Substitutions in a minibinder against UPF0237 protein JOZ94_30920

The target was UPF0237 protein JOZ94_30920 from Hyphomicrobiales.

Target sequence, possibly a single domain of the protein: MKSPRSPRPTRNTDPGPQPAAHPAPLSGRAIVTIIGSDRVGIIAGIANVIAEANVNILDISQSVIREFFTMIMMVDLSAASISFEALADNLARKGTNLGVKVEIQREEIFKAMHRI

Starting minibinder sequence: MSREELIEALAEELLREFERAGGDPRRFHRVFRRLMEVVLEELGEEEAIEVFVEAFEEMWKRLRRRNQ

This is the structural model for those sequences.
Amino acid sequence: MKSPRSPRPTRNTDPGPQPAAHPAPLSGRAIVTIIGSDRVGIIAGIANVIAEANVNILDISQSVIREFFTMIMMVDLSAASISFEALADNLARKGTNLGVKVEIQREEIFKAMHRI
Amino acid sequence: MSREELIEALAEELLREFERAGGDPRRFHRVFRRLMEVVLEELGEEEAIEVFVEAFEEMWKRLRRRNQ
């Protein structure tokens, strides 16, 4: 009676400290957006931060309009060596050094806007 | 229209276009680029960059706060 086996607990696997990662690739993707004055080394600087985090770049779309640089990158976070928050902070600091604004958002935020 | 009012109006338009992009970042980037061209014609380069960066930051702030 002191440690009752409630009918609620099933005999399936204990959830443990880490449930299985999301099977969908969407939980592992993010969108990096860069905007600011065009200058030498923006792409290289941002790509280096991403590479140091062991993040793969899946796609890049960029434009230069007069003196403006804009870029969107799709990245795969599934093998990232740091947290999403740490990556976002590292990108923001690198952006400040380069004179551009860098944001990163999980791909799910895009899909959440489209829910039916 | 004051600078702050312009930033808020642009942030609202960016948020609307983000929602219309429906999870397609390339479509959003294309609309984003078009809006930037308009702002460049109205303000010139230095002011346009600052205004657009602030509006973009405001868009993300609102989006994260709502989260739906």

Nothing here was measured in an experiment; structures and binding effects alike were computational predictions.

We begin with F52M, in the binder's third helix, which performed about as well as the starting design in silico. The phenylalanine had rested against target I35, whereas the methionine met target F68. One hydrophobic contact apparently stood in for another, and the starting design remained the incumbent, the design to beat.

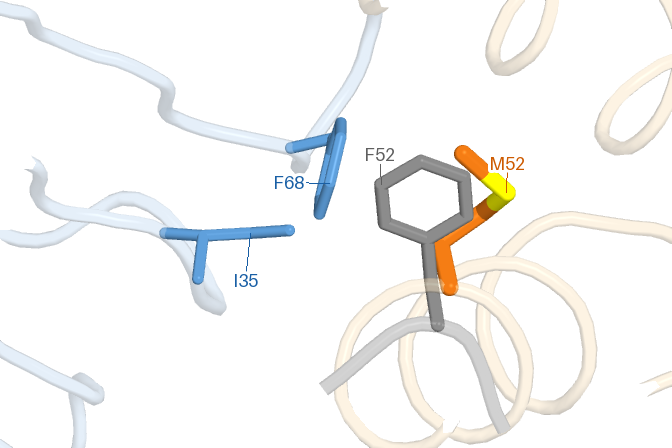
F52M beside target I35 and F68, with the old side chain in gray, the new one in orange and target residues in blue. The close-ups each come from a single predicted structure, whose polar contacts are dashed; a bond that most other predictions lack is treated as absent in the text.

The next variant paired A48R with I49V, and it underperformed in silico. Binder A48 had only grazed target F68, while its neighbor I49 had lain against target G36, S37 and F68. The variant could not be placed reliably on the target. A long, charged arginine might have fitted poorly beside the aromatic ring, but this pair alone could not tell us which substitution was responsible. Neither was kept.

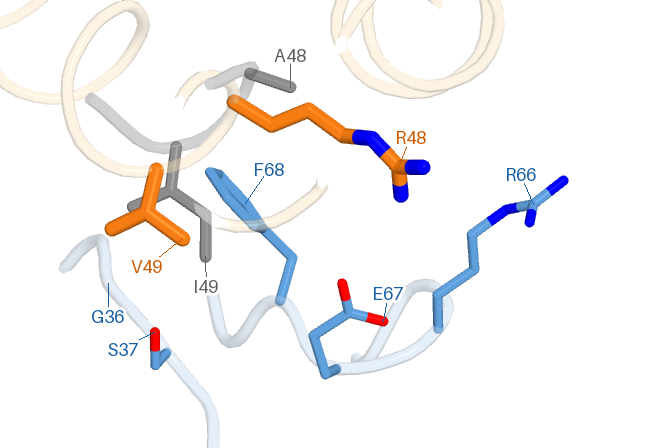
A48R and I49V with target G36, S37, R66, E67 and F68.

In the binder's second helix, P25F came out level with the incumbent. Proline had touched target I31, and the larger ring gave that up to reach target D59, I60, S61, I72 and M74. Elsewhere, binder E41 gained a salt bridge to target R66, and binder F52 left target I35. Touching more of the target brought no predicted advantage here, so proline stayed.

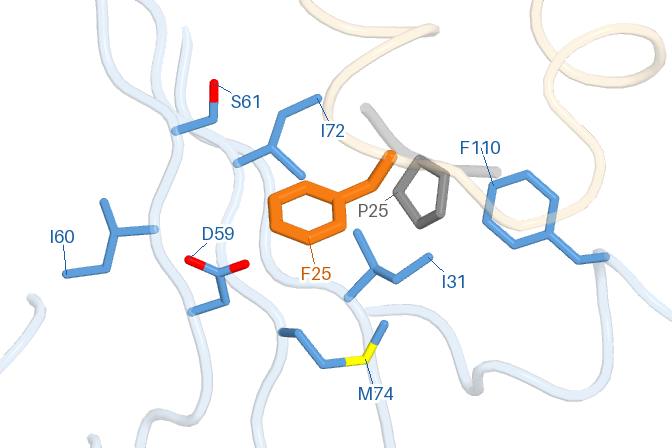
P25F among target I31, D59, I60, S61, I72, M74 and F110.

Further along that helix, R33Q made no real difference in silico and was set aside. Arginine had stretched across target S63 and I65, while the shorter glutamine reached only S63. That suggested neither the positive charge nor the extra reach was essential.

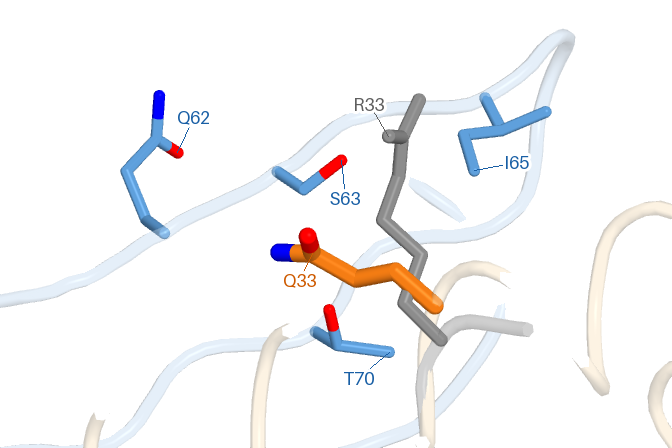
R33Q near target Q62, S63, I65 and T70.

With L63T, in the third helix, the result was another tie. Threonine retained the leucine's partners, I109 and M113 on a target helix, which may explain why a smaller, more polar residue was tolerated. Binder R66 also picked up target M113, and binder E45 shifted from target E67 to target R66. The incumbent was unchanged.

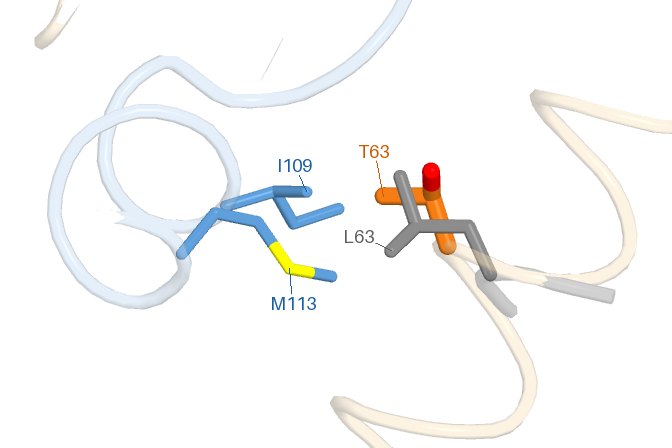
L63T facing target I109 and M113.

Then came I49V by itself, which matched the incumbent in silico and was not adopted. Valine, one carbon smaller, lost target S37 but still met target G36 and F68. Since this trimming was tolerated, the earlier setback probably came from A48R, alone or in combination with it.

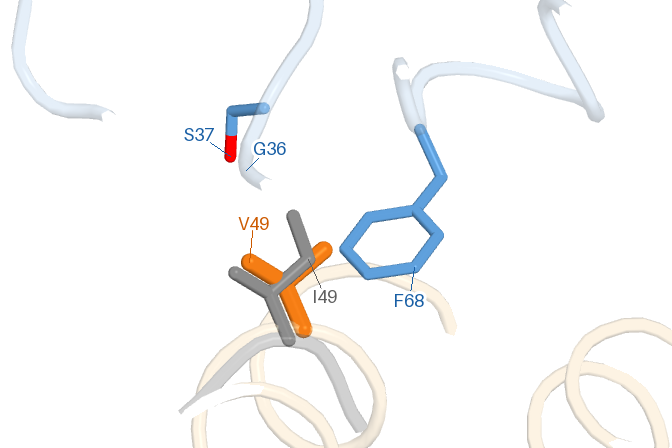
I49V next to target G36, S37 and F68.

Combining P25K with I49V gave a variant that underperformed in silico and was dropped. There was no dependable model to show what became of the proline's contact with target I31, or the isoleucine's with target G36, S37 and F68. Valine alone had been harmless, so suspicion fell on the lysine, whose charge may have been costly to bury near target I31, I72 and M74.

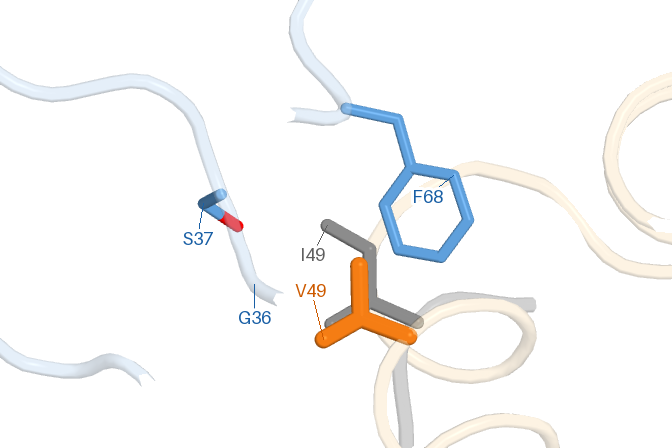
The I49V substitution of this pair, with target G36, S37 and F68.

Two adjacent substitutions in the second helix, F32Y and R33H, together left predicted performance about the same. Tyrosine kept the phenylalanine's contact with target T70, lost target I35 and formed a hydrogen bond to the backbone of target M71. Histidine stayed against target I65 and hydrogen-bonded to target S63, which arginine had simply touched. Binder P25 also reached target I72. New hydrogen bonds must repay the cost of taking polar groups out of water, and perhaps these only broke even. The pair was not carried forward.

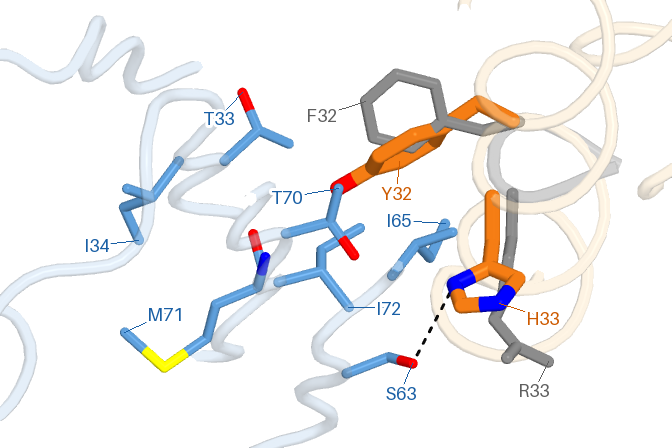
F32Y and R33H with target residues including S63, I65, T70 and M71.

Back in the third helix, E57Y underperformed the incumbent in silico. Glutamate had lain along target K101 and formed a salt bridge with it, while the tyrosine variant had no trustworthy bound arrangement. The lost charge, the bulky ring or both could have been responsible, and glutamate stayed.

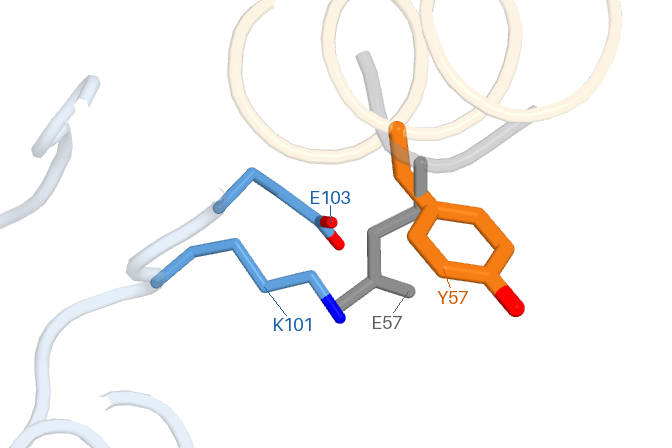
E57Y beside target K101 and E103.

The variant carrying H29V also underperformed in silico and was discarded. From the second helix, histidine had hydrogen-bonded to target S61 and T70 while nestling against target S61, Q62 and I72. With valine, the binder's placement became uncertain. A valine side chain has neither hydrogen-bonding groups nor the reach of histidine, so the likely cause was the loss of a polar anchor on the target's strands.

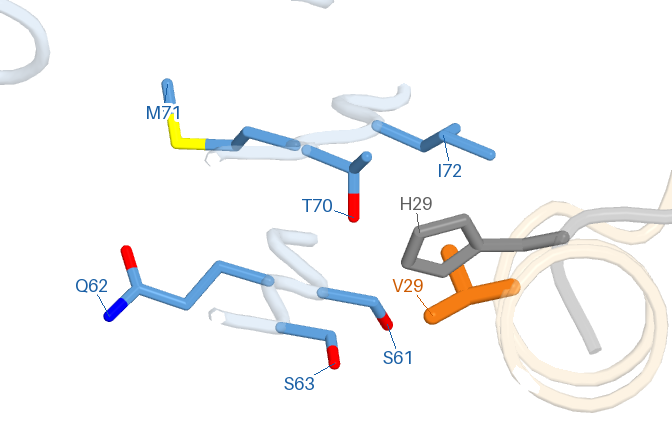
H29V with target S61, Q62, S63, T70, M71 and I72.

Next was P25I, which outperformed the starting design in silico and became the incumbent. Isoleucine preserved the proline's contact with target I31 and added target D59, I60, I72, M73 and M74. Meanwhile binder F18 exchanged target M113 for I31, binder E45 left target E67, and binder F52 left target I35. Recall that phenylalanine had also extended across this patch, but had abandoned target I31. A branched, uncharged side chain of moderate size seemed to fit this largely hydrophobic surface better than either a ring or a lysine.

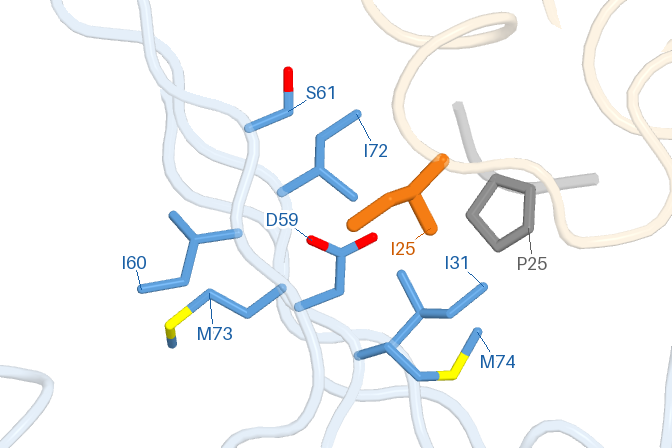
P25I among target I31, D59, I60, S61, I72, M73 and M74.

On that new background, E57S ran even with the incumbent and was not retained. Glutamate had bridged to target K101, but had also sat close to the like charge of target E103. Serine gave up the bridge and hydrogen-bonded to E103, plausibly a fair exchange. Binder M36 and L40 gained target I65, binder F52 gained target F68, and binder R33 lost target S63. The salt bridge thus looked dispensable, making bulk the likelier problem with tyrosine.

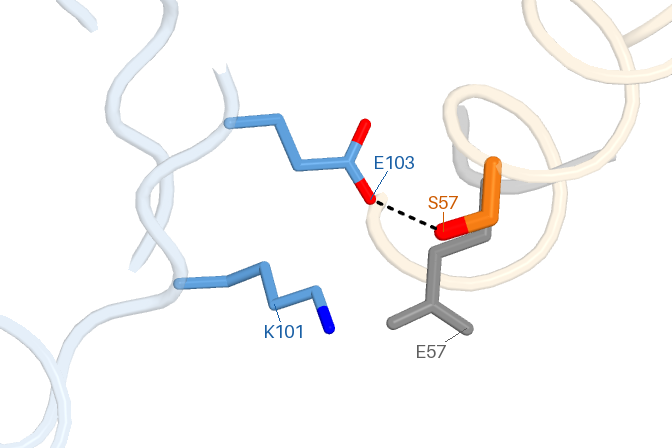
E57S near target K101 and E103.

A triple substitution, F28M, F52M and V53I, outperformed the incumbent in silico, and all three were carried forward. At binder position 28, methionine traded the phenylalanine's contact with target I72 for target I31 and F110. Position 52 had no persistent partner before or after, and position 53 kept target I35 while losing K101. Binder M36 gained target I65 and binder W60 gained target F110, as binder F18 left target I31. The flexible M28 may have helped join the hydrophobic patches on the target's strand and helix, but no single substitution could be credited.

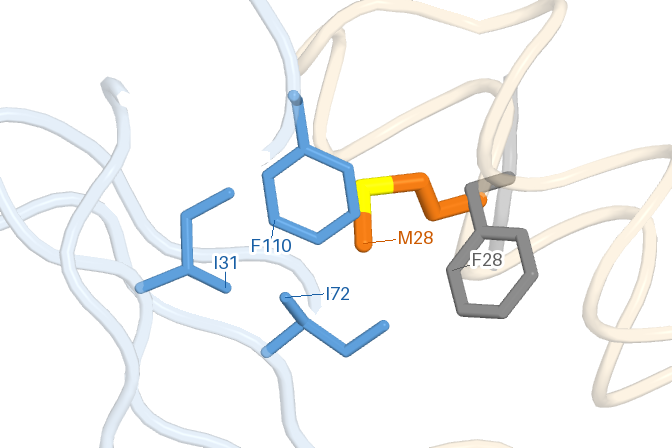
F28M with target I31, I72 and F110.

Over in the first helix, F18N neither outperformed nor underperformed in silico. Both side chains merely brushed target F110, so the position appeared to contribute little to the interface by this stage. The incumbent kept its phenylalanine.

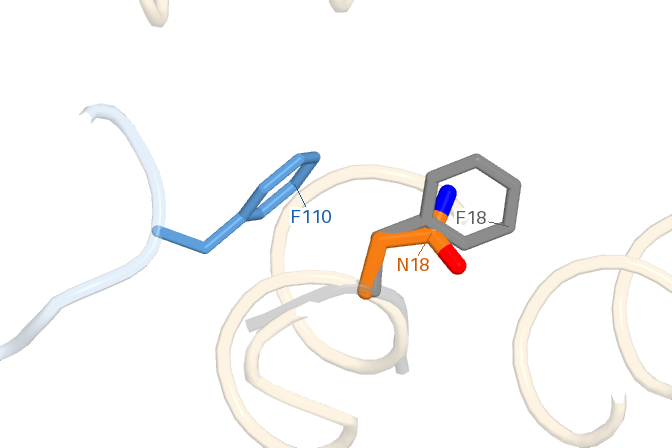
F18N beside target F110.

When E57S returned together with N67A, the variant outperformed the incumbent in silico and replaced it. Serine again exchanged the salt bridge to target K101 for a hydrogen bond to target E103, and alanine touched target I109 as asparagine had. Binder W60 now reached target I109 too, and binder R64 hydrogen-bonded to target Q105. Alanine favors helices and may have steadied the end of the third helix. However, serine's earlier tie had come on a different background, so we could not assign the gain to alanine alone.

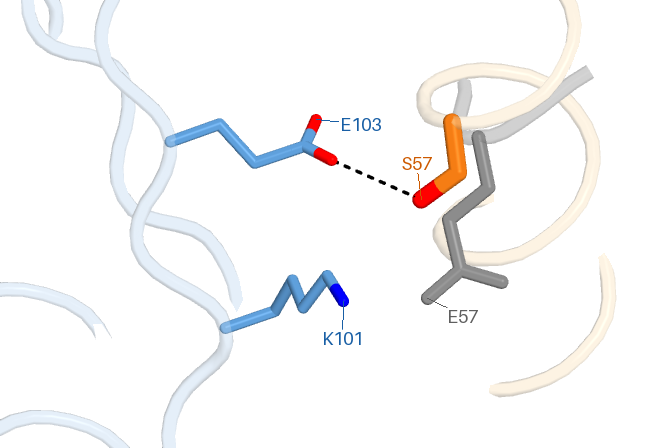
The E57S substitution of this pair, with target K101 and E103.

Predicted performance held steady with E45N. Asparagine leaned on target F68 just as glutamate had, suggesting that this contact needed no charge. The salt bridge from binder E41 to target R66 and the hydrogen bond from binder S57 to target E103 both disappeared, and the contacts did not explain why that cost so little. The substitution was left out.

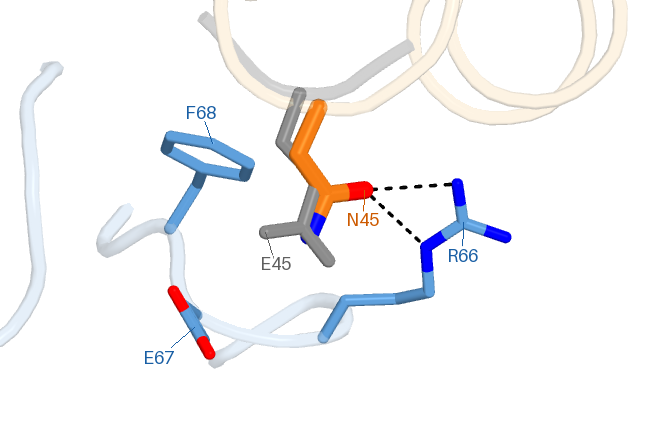
E45N near target R66, E67 and F68.

In the second helix, M36A outperformed the incumbent in silico and was adopted. Methionine had touched target I65 and F68, and alanine kept only F68. Around it, binder F32 gained target F68, and binder E37 and L40 gained target I65. Binder H29, L40 and E45 lost target S63, R66 and F68, respectively. One reading was that removing bulk let the neighboring residues settle against the target's strands.

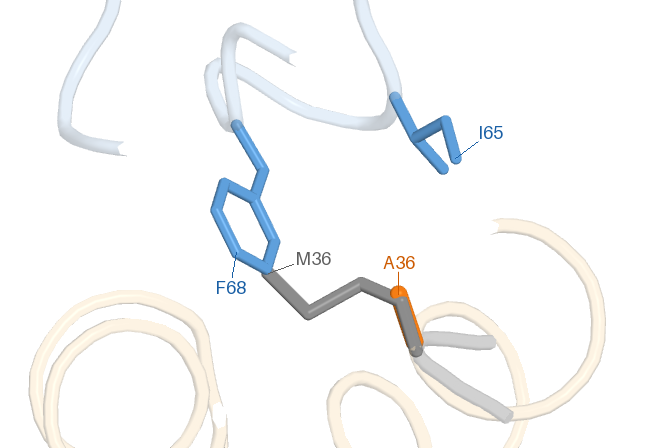
M36A facing target I65 and F68.

That variant was the best overall. It carried P25I, F28M, M36A, F52M, V53I, E57S and N67A, it outperformed the starting design by a wide margin in silico, and its interface was predicted with confidence.

Final sequence: MSREELIEALAEELLREFERAGGDIRRMHRVFRRLAEVVLEELGEEEAIEVMIEAFSEMWKRLRRRAQ

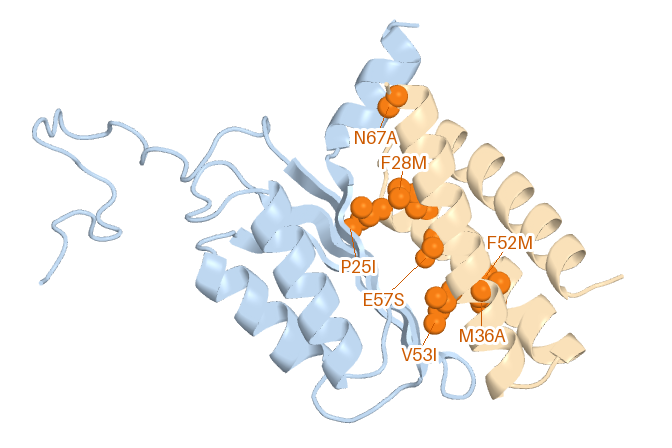
The whole final complex, with the target in pale blue, the binder in pale orange and side chains that differ from the start as orange spheres.

So what did this target want from a binder? The predictions favored broad hydrophobic coverage from the second and third helices, with a few well-placed polar groups. On the second helix, that meant isoleucine at position 25 spanning target I31, I72 and M74, histidine at 29 hydrogen-bonding to target S61 and T70, and a small residue at 36 beside target F68. Binder F32 and L40 supplied hydrophobic packing nearby, and binder R26 paired with target D59, although that salt bridge was never tested.

On the third helix, the favored design set nonpolar I49, M52, I53 and F56 over the surface around target I35 and F68, and W60 and L63 against the target helix bearing I109 and F110. Methionine at binder positions 28 and 52, isoleucine at 53, serine at 57 and alanine at 67 were favored as members of combinations, while positions 18, 33, 45 and 63 tolerated the polar replacements tried.

The predictions argued against replacing binder H29 with valine or putting a bulky tyrosine at 57 and, less certainly, against long, positively charged side chains at 25 and 48. Extra contacts or hydrogen bonds did not by themselves improve predicted binding, which seemed to depend more on a side chain of suitable size and polarity for each patch.